Scientist: The starting design is a helical minibinder of 91 residues, and its target is a DUF2283 domain-containing protein from Methanobacteriaceae.

Target sequence: MKNQFQLRKDYDLESDVLWLSIEDDYNYRESIGIGNVILDFDENCIPVAVEILDASKVLNLSKDSLKKDFNVKMDIYVDEDLIAIHAQFAFPNKKQIPVEKDFKTVNDINIPSREVGMVIGEF

Starting binder: NLTKKEKELKDLINAYFPTKKFVLEHPIVDTIKKLGTFLVKKIIKFAEETGDKEKAKEILDEFIEVLRSLGNPEVDEFAEELIERFEKAMQ

Here is the predicted structure of the unmutated complex.
Amino acid sequence: MKNQFQLRKDYDLESDVLWLSIEDDYNYRESIGIGNVILDFDENCIPVAVEILDASKVLNLSKDSLKKDFNVKMDIYVDEDLIAIHAQFAFPNKKQIPVEKDFKTVNDINIPSREVGMVIGEF
Amino acid sequence: NLTKKEKELKDLINAYFPTKKFVLEHPIVDTIKKLGTFLVKKIIKFAEETGDKEKAKEILDEFIEVLRSLGNPEVDEFAEELIERFEKAMQ
């Protein structure tokens, strides 16, 4: 309920970097790297943004698809041992099936346990 | 508004480089170039949308100082390329 945020996106073809950030204002505090993904947290240790490097390769999507409109849902889970992101990408008005990706790392930065949902569009 | 967009750019700078232990180890210079390219383009867009070229240059200079703090000659060369790109875009 209050753990779901609306996202905005910015994708740059040249760098192949995809940025997904909550629309609300937040006070950035720190980040963690999870492979090709940078996960950003606010001052209350709430996930607020991700940056995906080599996004077309990591997501197995064309750069043109990433530049156009898509819906995304990210579920971010933190517990004592694990930080995990489950991401789903859907392409309205296309015959593509949704793309699902998971990113996981150990929780060695003492982020409190929580679950956060982030979306662009409808799922 | 200007304050929100300025803060956003500064947050990206801090996100990319305080966590560089995870991002920069594999492959460090290529990763820096991708993130730096993304960021300088957002700085240029900020200047174009707001008209505040002086603030944009201030943000760029802060970012360049971070790049130079890494102590890598290849990154220093890339930093010069970003400065040239910014100056060209402002004309």

How does it sit?

Colleague: Mainly with two helices against the target's strands and nearby loops. Helix 1 meets the target's Arg8, Trp19, Tyr28 and Glu51. Helix 2 covers the target's Val17, Trp19, Ile38 and Leu53, and its lysines pair with surrounding acidic residues. Every structure and binding effect here is a computed prediction, not a measurement.

Scientist: Take T31V with F38L, in helix 2. Thr31 grazes the target's Leu53, while Phe38 rests on its Asp10, Asp12, Val17 and Trp19. Where does this mutant stand relative to the start?

Colleague: Behind it in predicted binding, so the start remains the parent sequence. Val31 packs against the target's Leu53, but Leu38 no longer reaches its Asp10 or Trp19. Losing the broad aromatic ring may be the cost, though the mutations aren't separated.

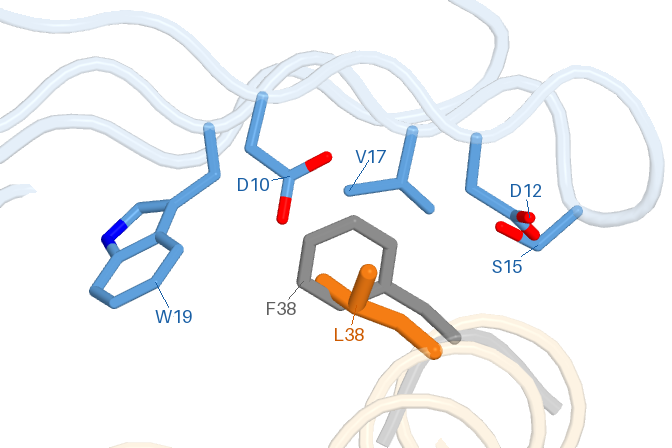
F38L near the target's Asp10, Asp12, Val17 and Trp19, with the old side chain gray, the new one orange and target residues blue. Here and below, any dashes link polar atoms that lie close in one sampled model; the text goes by what most predictions agree on, which may be fewer bonds.

Scientist: What is the expected binding outcome of F17K in helix 1 with I32V in helix 2? Neither old residue steadily touches the target.

Colleague: Probably improved binding, and this becomes the parent sequence. Neither new residue makes steady contact either, so the contacts don't explain the gain.

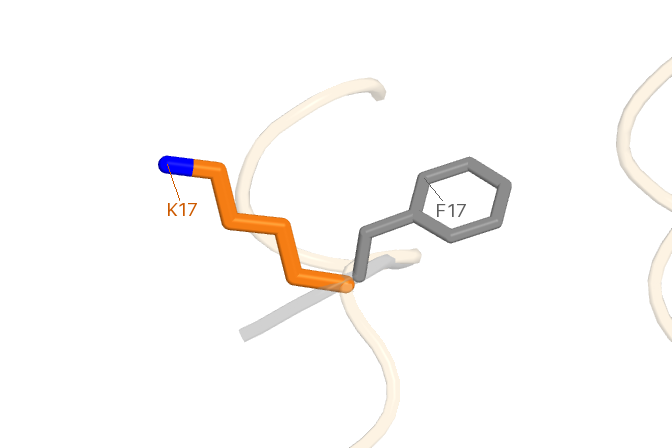
F17K, with no target residue close enough to draw.

Scientist: Phe22 in helix 1 touches the target's Gly33, Ile38 and Leu53, and binder Leu35 shares the last two. Claim: F22V with L35M makes a better binder. Agree or disagree?

Colleague: Disagree; it's predicted to be about equal, and isn't kept. Val22 meets the target's Ser31 instead, and Met35 keeps only its Leu53. New contacts from binder residues 24 to 26 may make up for the lost packing.

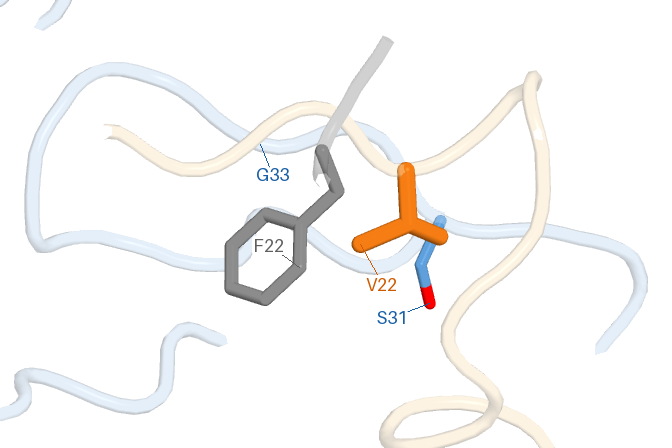
F22V by the target's Ser31 and Gly33, with the old binder laid onto the new pose.

Scientist: Binder Lys41 forms salt bridges with the target's Asp12 and Glu14, and Arg85 in helix 4 also pairs with that glutamate. Does K41R with R85V raise, lower or preserve binding?

Colleague: It lowers predicted binding sharply. Arg41 keeps both bridges, but Val85 makes no steady contact, and binder Tyr16 loses the target's Ile38 and Glu51. The missing charge beside an acidic loop is a plausible cause.

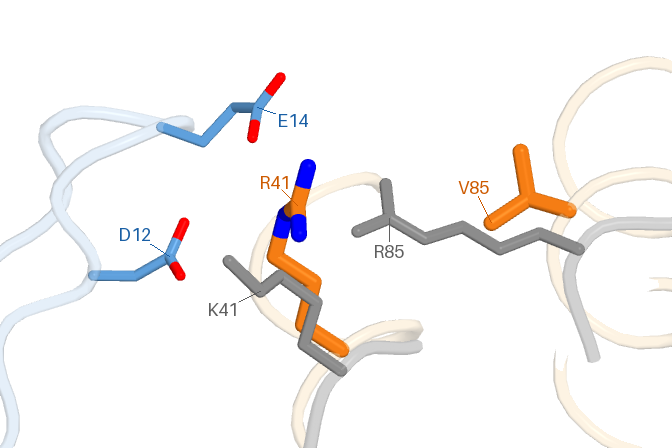
K41R and R85V with the target's Asp12 and Glu14.

Scientist: Leu12 in helix 1 lies against the target's Trp19 and Glu51, and Thr37 in helix 2 against its Glu14 and Ser15. Does L12K with T37R compromise recognition?

Colleague: Yes, severely, in the prediction. The pose shifts, Lys12 retains only the target's Trp19, and Arg37 hardly touches the loop. Neither forms a salt bridge, which suggests that adding positive charge near acids is not enough to replace a close fit.

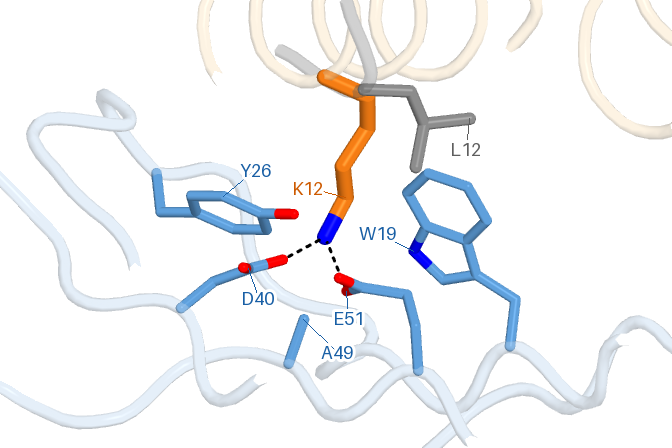
L12K with the target's Trp19, Tyr26, Asp40, Ala49 and Glu51.

Scientist: Binder Leu2 sits in a loop with no steady target contact. After L2M, how well does it bind?

Colleague: Probably about as well as before, so the parent sequence stays. Met2 makes no steady contact either, as one might expect of a mild swap outside the interface.

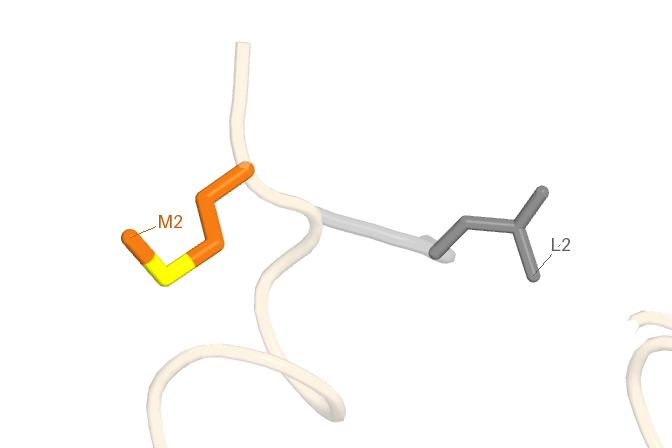
L2M, with the old binder laid onto the new pose and no target residue close enough to draw.

Scientist: Glu8 in helix 1 pairs with the target's Arg8 and touches its Trp19. Where does E8D stand against the parent sequence?

Colleague: Ahead in predicted binding, so Asp8 is carried forward. It keeps both contacts, and binder Asn14 gains a backbone hydrogen bond with the target's Tyr28, although binder Lys4 now lies near the like-charged target Arg8. The shorter acid may let the helix settle more favorably.

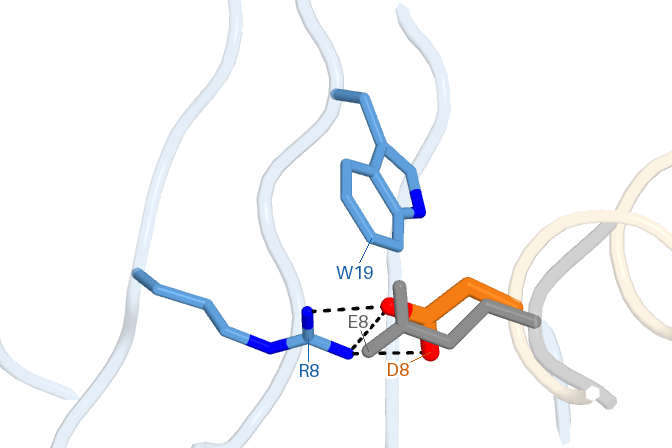
E8D with the target's Arg8 and Trp19.

Scientist: Binder His26, in a loop, just brushes the target's Asn36, and Phe38 still covers the patch around its Val17 and Trp19. What is expected of H26R with F38L?

Colleague: Probably much diminished binding. Arg26 gains packing on the target's Leu53 and a salt bridge to its Asp54, but Leu38 again loses the target's Asp10 and Trp19. Both leucine mutants falling behind casts suspicion on that swap, without isolating it.

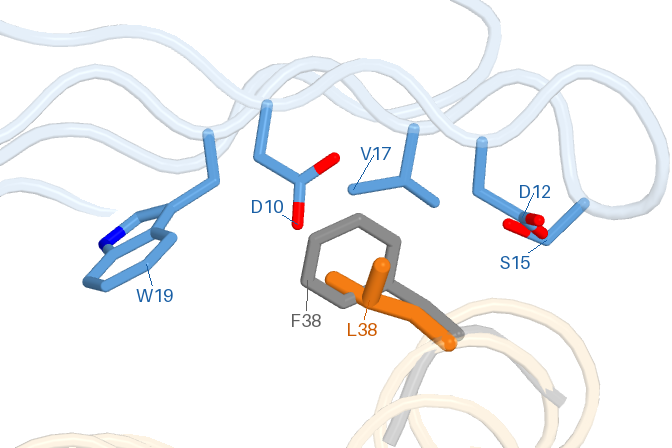
F38L with the target's Asp10, Asp12, Ser15, Val17 and Trp19.

Scientist: R85Q alone changes the binder arginine that pairs with the target's Glu14. Claim: this mutant binds better. Agree or disagree?

Colleague: Disagree; it's predicted to bind far worse. Gln85 is polar but uncharged, and has no steady target contact. This single mutation shows that the position matters and, together with the earlier valine, points to the salt bridge as the likely reason.

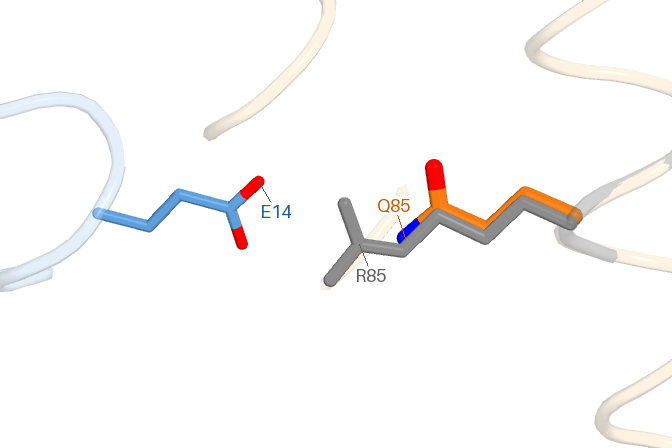
R85Q with the target's Glu14.

Scientist: Ala15 in helix 1 lightly touches the target's Tyr28, Ser31, Ile38, Asp40 and Glu51, and binder Phe38 has its usual patch. Does A15R with F38R raise, lower or preserve binding?

Colleague: It lowers it greatly, by prediction. Arg15 bridges to the target's Asp40 and Glu51, Arg38 to its Asp10 and Glu51, and both touch its Trp19. Meanwhile, binder Asp8 and Leu12 lose contacts. Perhaps burying two bulky charges costs more than the bridges repay.

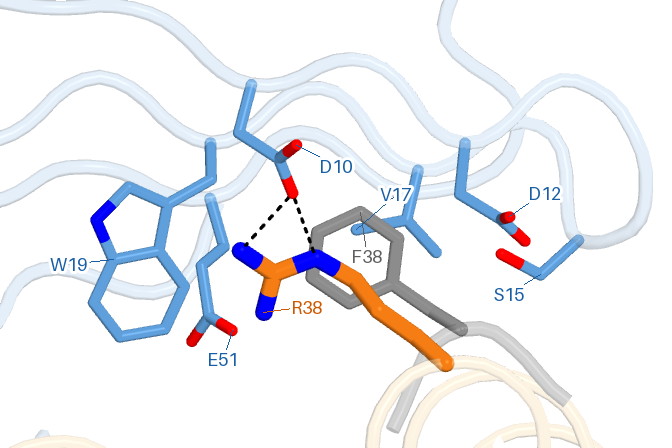
F38R with the target's Asp10, Asp12, Val17, Trp19 and Glu51.

Scientist: Binder Leu12 touches the target's Trp19 and Glu51, and binder Leu35 its Ile38 and Leu53. Does L12N with L35E compromise recognition?

Colleague: Yes, predicted binding falls. Asn12 has no steady contact, Glu35 leaves the target's Ile38 and sits near its negatively charged Glu51, and the pose shifts. Lost hydrophobic packing and charge repulsion could both contribute.

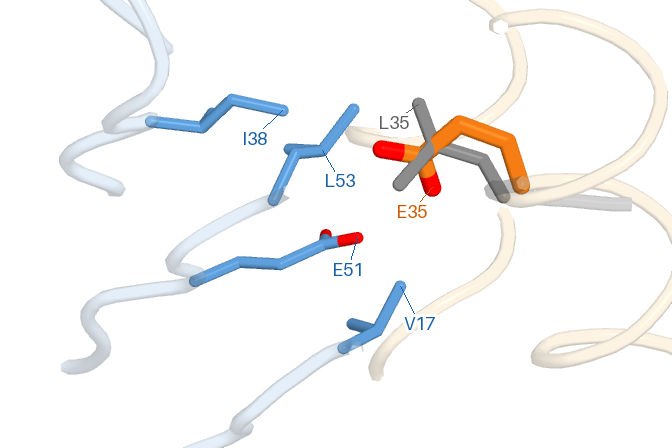
L35E with the target's Val17, Ile38, Glu51 and Leu53.

Scientist: Binder Leu35 and Phe38 together cover the target's Ile38, Leu53, Val17 and Trp19. After L35V with F38Y, how well does it bind?

Colleague: Probably far less well than before. The shorter Val35 loses the target's Ile38, while Tyr38 hydrogen-bonds to its Asp10 but leaves its Trp19. Either loss could matter, and simply keeping an aromatic ring doesn't preserve the fit.

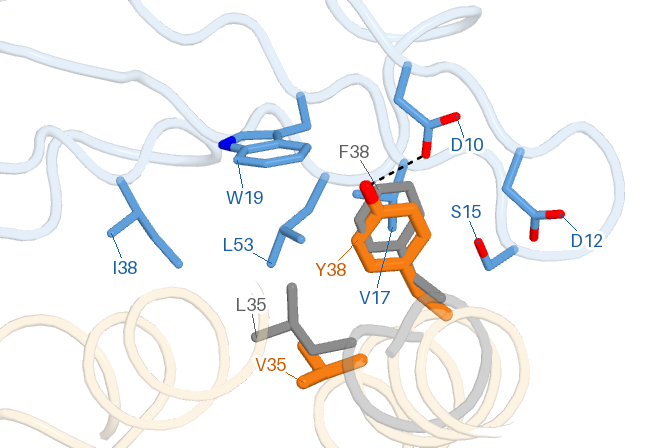
F38Y and L35V with the target's Asp10, Val17, Trp19, Ile38 and Leu53.

Scientist: Binder Phe22 currently rests on the target's Gly33 and Ile38. Where does F22Y stand against the parent sequence?

Colleague: Level with it in the prediction, and it isn't adopted. Tyr22 keeps the target's Ile38 but loses its Gly33, so this spot seems to accept a hydroxyl without rewarding it.

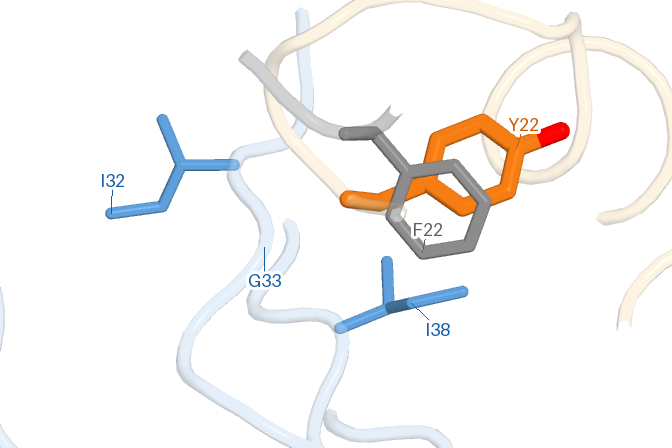
F22Y with the target's Ile32, Gly33 and Ile38.

Scientist: What is the expected outcome of F22L with L35E? Both old residues touch the target's Ile38, with Phe22 also on its Gly33 and Leu35 on its Leu53.

Colleague: Probably greatly diminished binding. Leu22 holds on to the target's Ile38, but Glu35 loses it and again approaches its Glu51. Since binder position 22 has tolerated other changes, the acid is the likelier culprit, though it never appears alone.

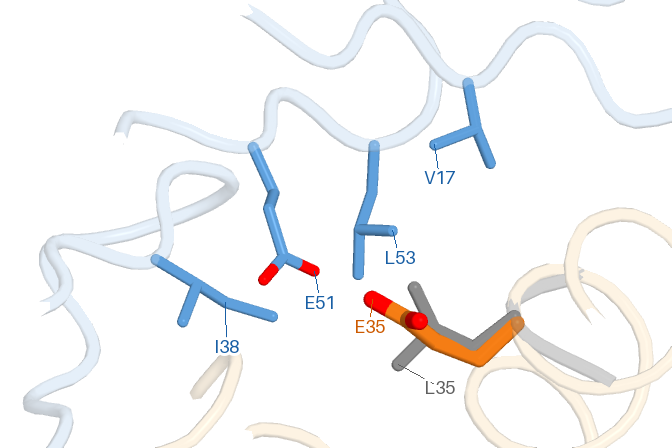
L35E with the target's Val17, Ile38, Glu51 and Leu53.

Scientist: Asp11 in helix 1 lies against the target's Tyr28. Claim: D11E improves binding. Agree or disagree?

Colleague: Disagree; it's predicted to bind worse. Glu11 touches the target's Tyr26 instead, and binder Tyr16 loses the target's Ile38. The charge is unchanged, so the extra length probably suits this loop poorly.

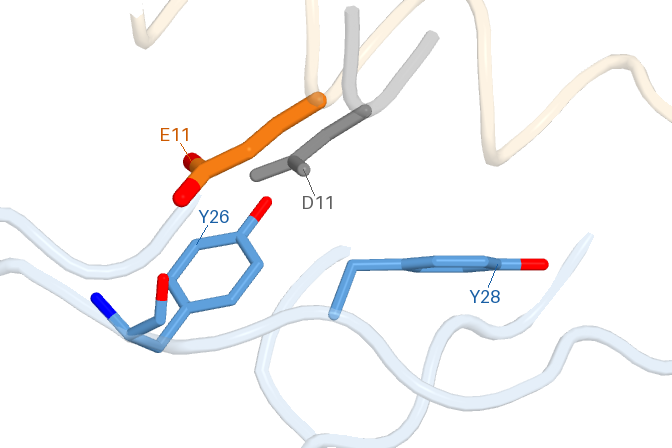
D11E with the target's Tyr26 and Tyr28.

Scientist: Binder Ala15 only skims its target neighbors, Ile38 among them. Does A15V raise, lower or preserve binding?

Colleague: It preserves predicted binding, and the parent sequence stays. Val15 packs on the target's Ile38 while binder Tyr16 loses that contact, so one may simply stand in for the other.

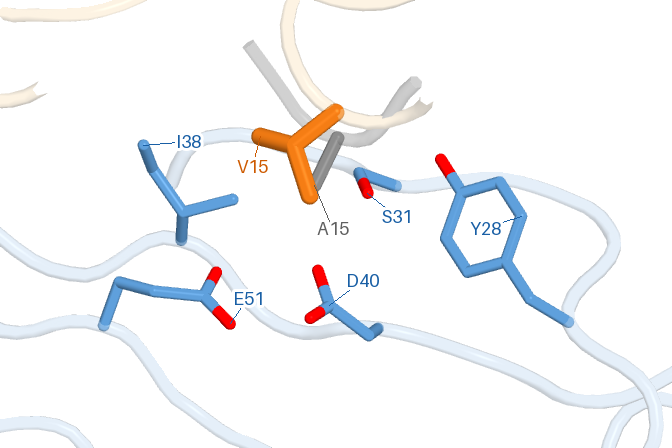
A15V with the target's Tyr28, Ser31, Ile38, Asp40 and Glu51.

Scientist: L12A alone changes the binder leucine on the target's Trp19 and Glu51. Does it compromise recognition?

Colleague: Yes, the predicted loss is large. Ala12 still touches the target's Trp19 but not its Glu51, and binder Asp8, Tyr16 and Leu35 each lose a packing contact. Given the lysine and asparagine mutants too, leucine's nonpolar bulk seems to support the surrounding interface in this pose.

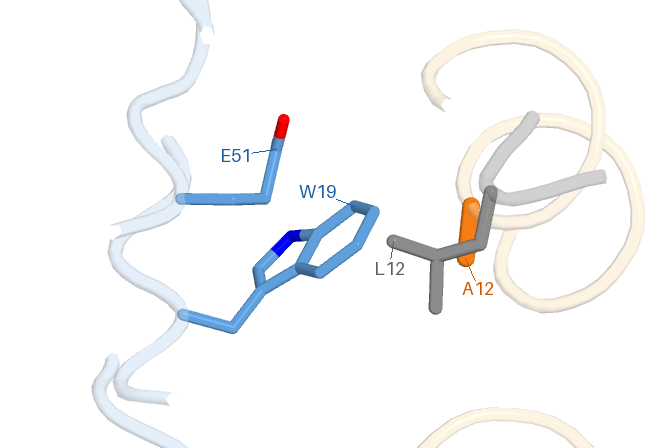
L12A with the target's Trp19 and Glu51.

Scientist: In helix 1, Ile13 has no steady target contact, and Lys21 touches and hydrogen-bonds to the target's Thr105. After I13E with K21Q, how well does it bind?

Colleague: Probably better than before, making this the parent sequence. Glu13 makes no steady contact, while Gln21 hydrogen-bonds to the target's Tyr28 and the backbone of its Ser31. The pose shifts: binder Asp11 takes over the bridge to the target's Arg8 from Asp8, and binder Lys10 and Asn14 hydrogen-bond to the target's Asn27 and Tyr26 backbone, respectively. This polar network may explain the gain, but neither mutation can take sole credit.

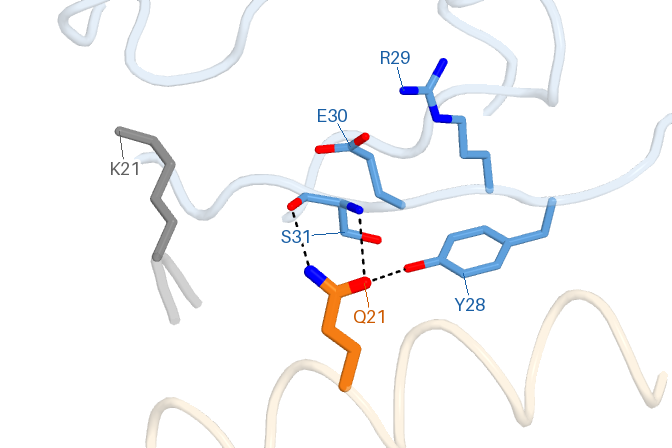
K21Q with the target's Tyr28, Arg29, Glu30 and Ser31, the old binder laid onto the new pose.

Scientist: Pro18 in helix 1 rests on the target's Tyr28 and Asp40. Where does P18L stand against the parent sequence?

Colleague: Level in predicted binding, so proline stays. Leu18 also reaches the target's Trp19 and Glu51, while binder Gln21 loses its packing on the target's Ser31. The gains and losses may cancel.

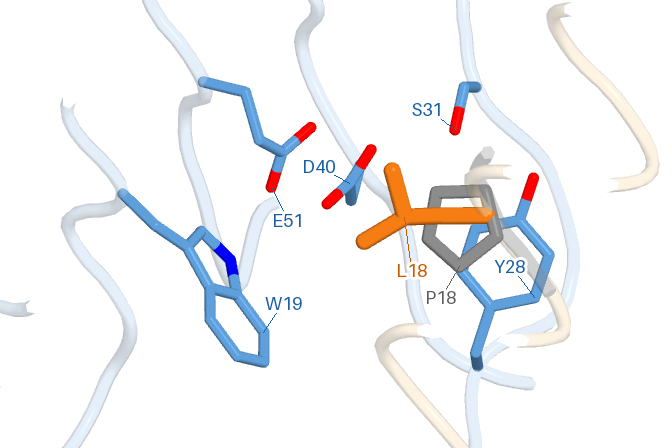
P18L with the target's Trp19, Tyr28, Ser31, Asp40 and Glu51.

Scientist: Which design comes out best overall?

Colleague: The one carrying E8D, I13E, F17K, K21Q and I32V. It is predicted to bind far better than the start, with a confidently modelled interface in which binder Lys17 now touches the target's Tyr28.

Final binder: NLTKKEKDLKDLENAYKPTKQFVLEHPIVDTVKKLGTFLVKKIIKFAEETGDKEKAKEILDEFIEVLRSLGNPEVDEFAEELIERFEKAMQ

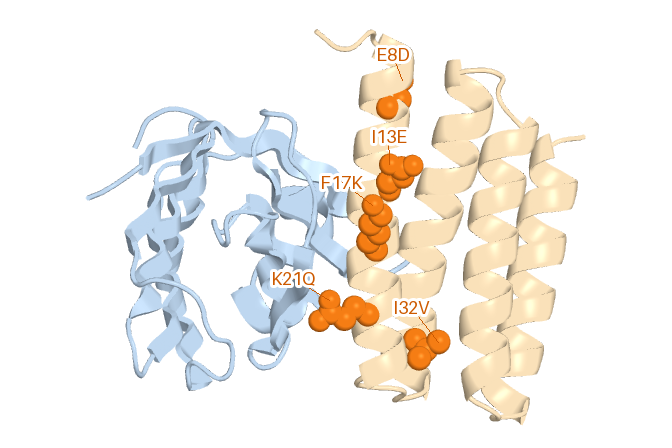
The final complex, with the target pale blue, the binder pale orange and side chains that differ from the start as orange spheres.

Scientist: What does this target want from a binder?

Colleague: The predictions favor a hydrophobic center with well-placed charges around it. That means binder Phe38 on the target's Val17 and Trp19, and Leu35 on its Ile38 and Leu53, though both positions were only changed alongside others. Around them, binder Lys34, Lys41, Lys42 and Arg85 meet the target's Asp54, Asp12, Asp10 and Glu14, with the clearest evidence for Arg85.

Along helix 1, they favor short acids at binder positions 8 and 11, and hydrogen-bonding side chains such as Gln21 facing the target's stretch from Tyr26 to Ser31. Binder Leu12 matters in the earlier pose, although it isn't among the final contacts, while positions 2, 15, 18 and 22 tolerate some change.

The predictions argue against neutralizing binder Arg85, shrinking Leu12, placing an acid at position 35 near the target's Glu51, or trading central packing for extra salt bridges.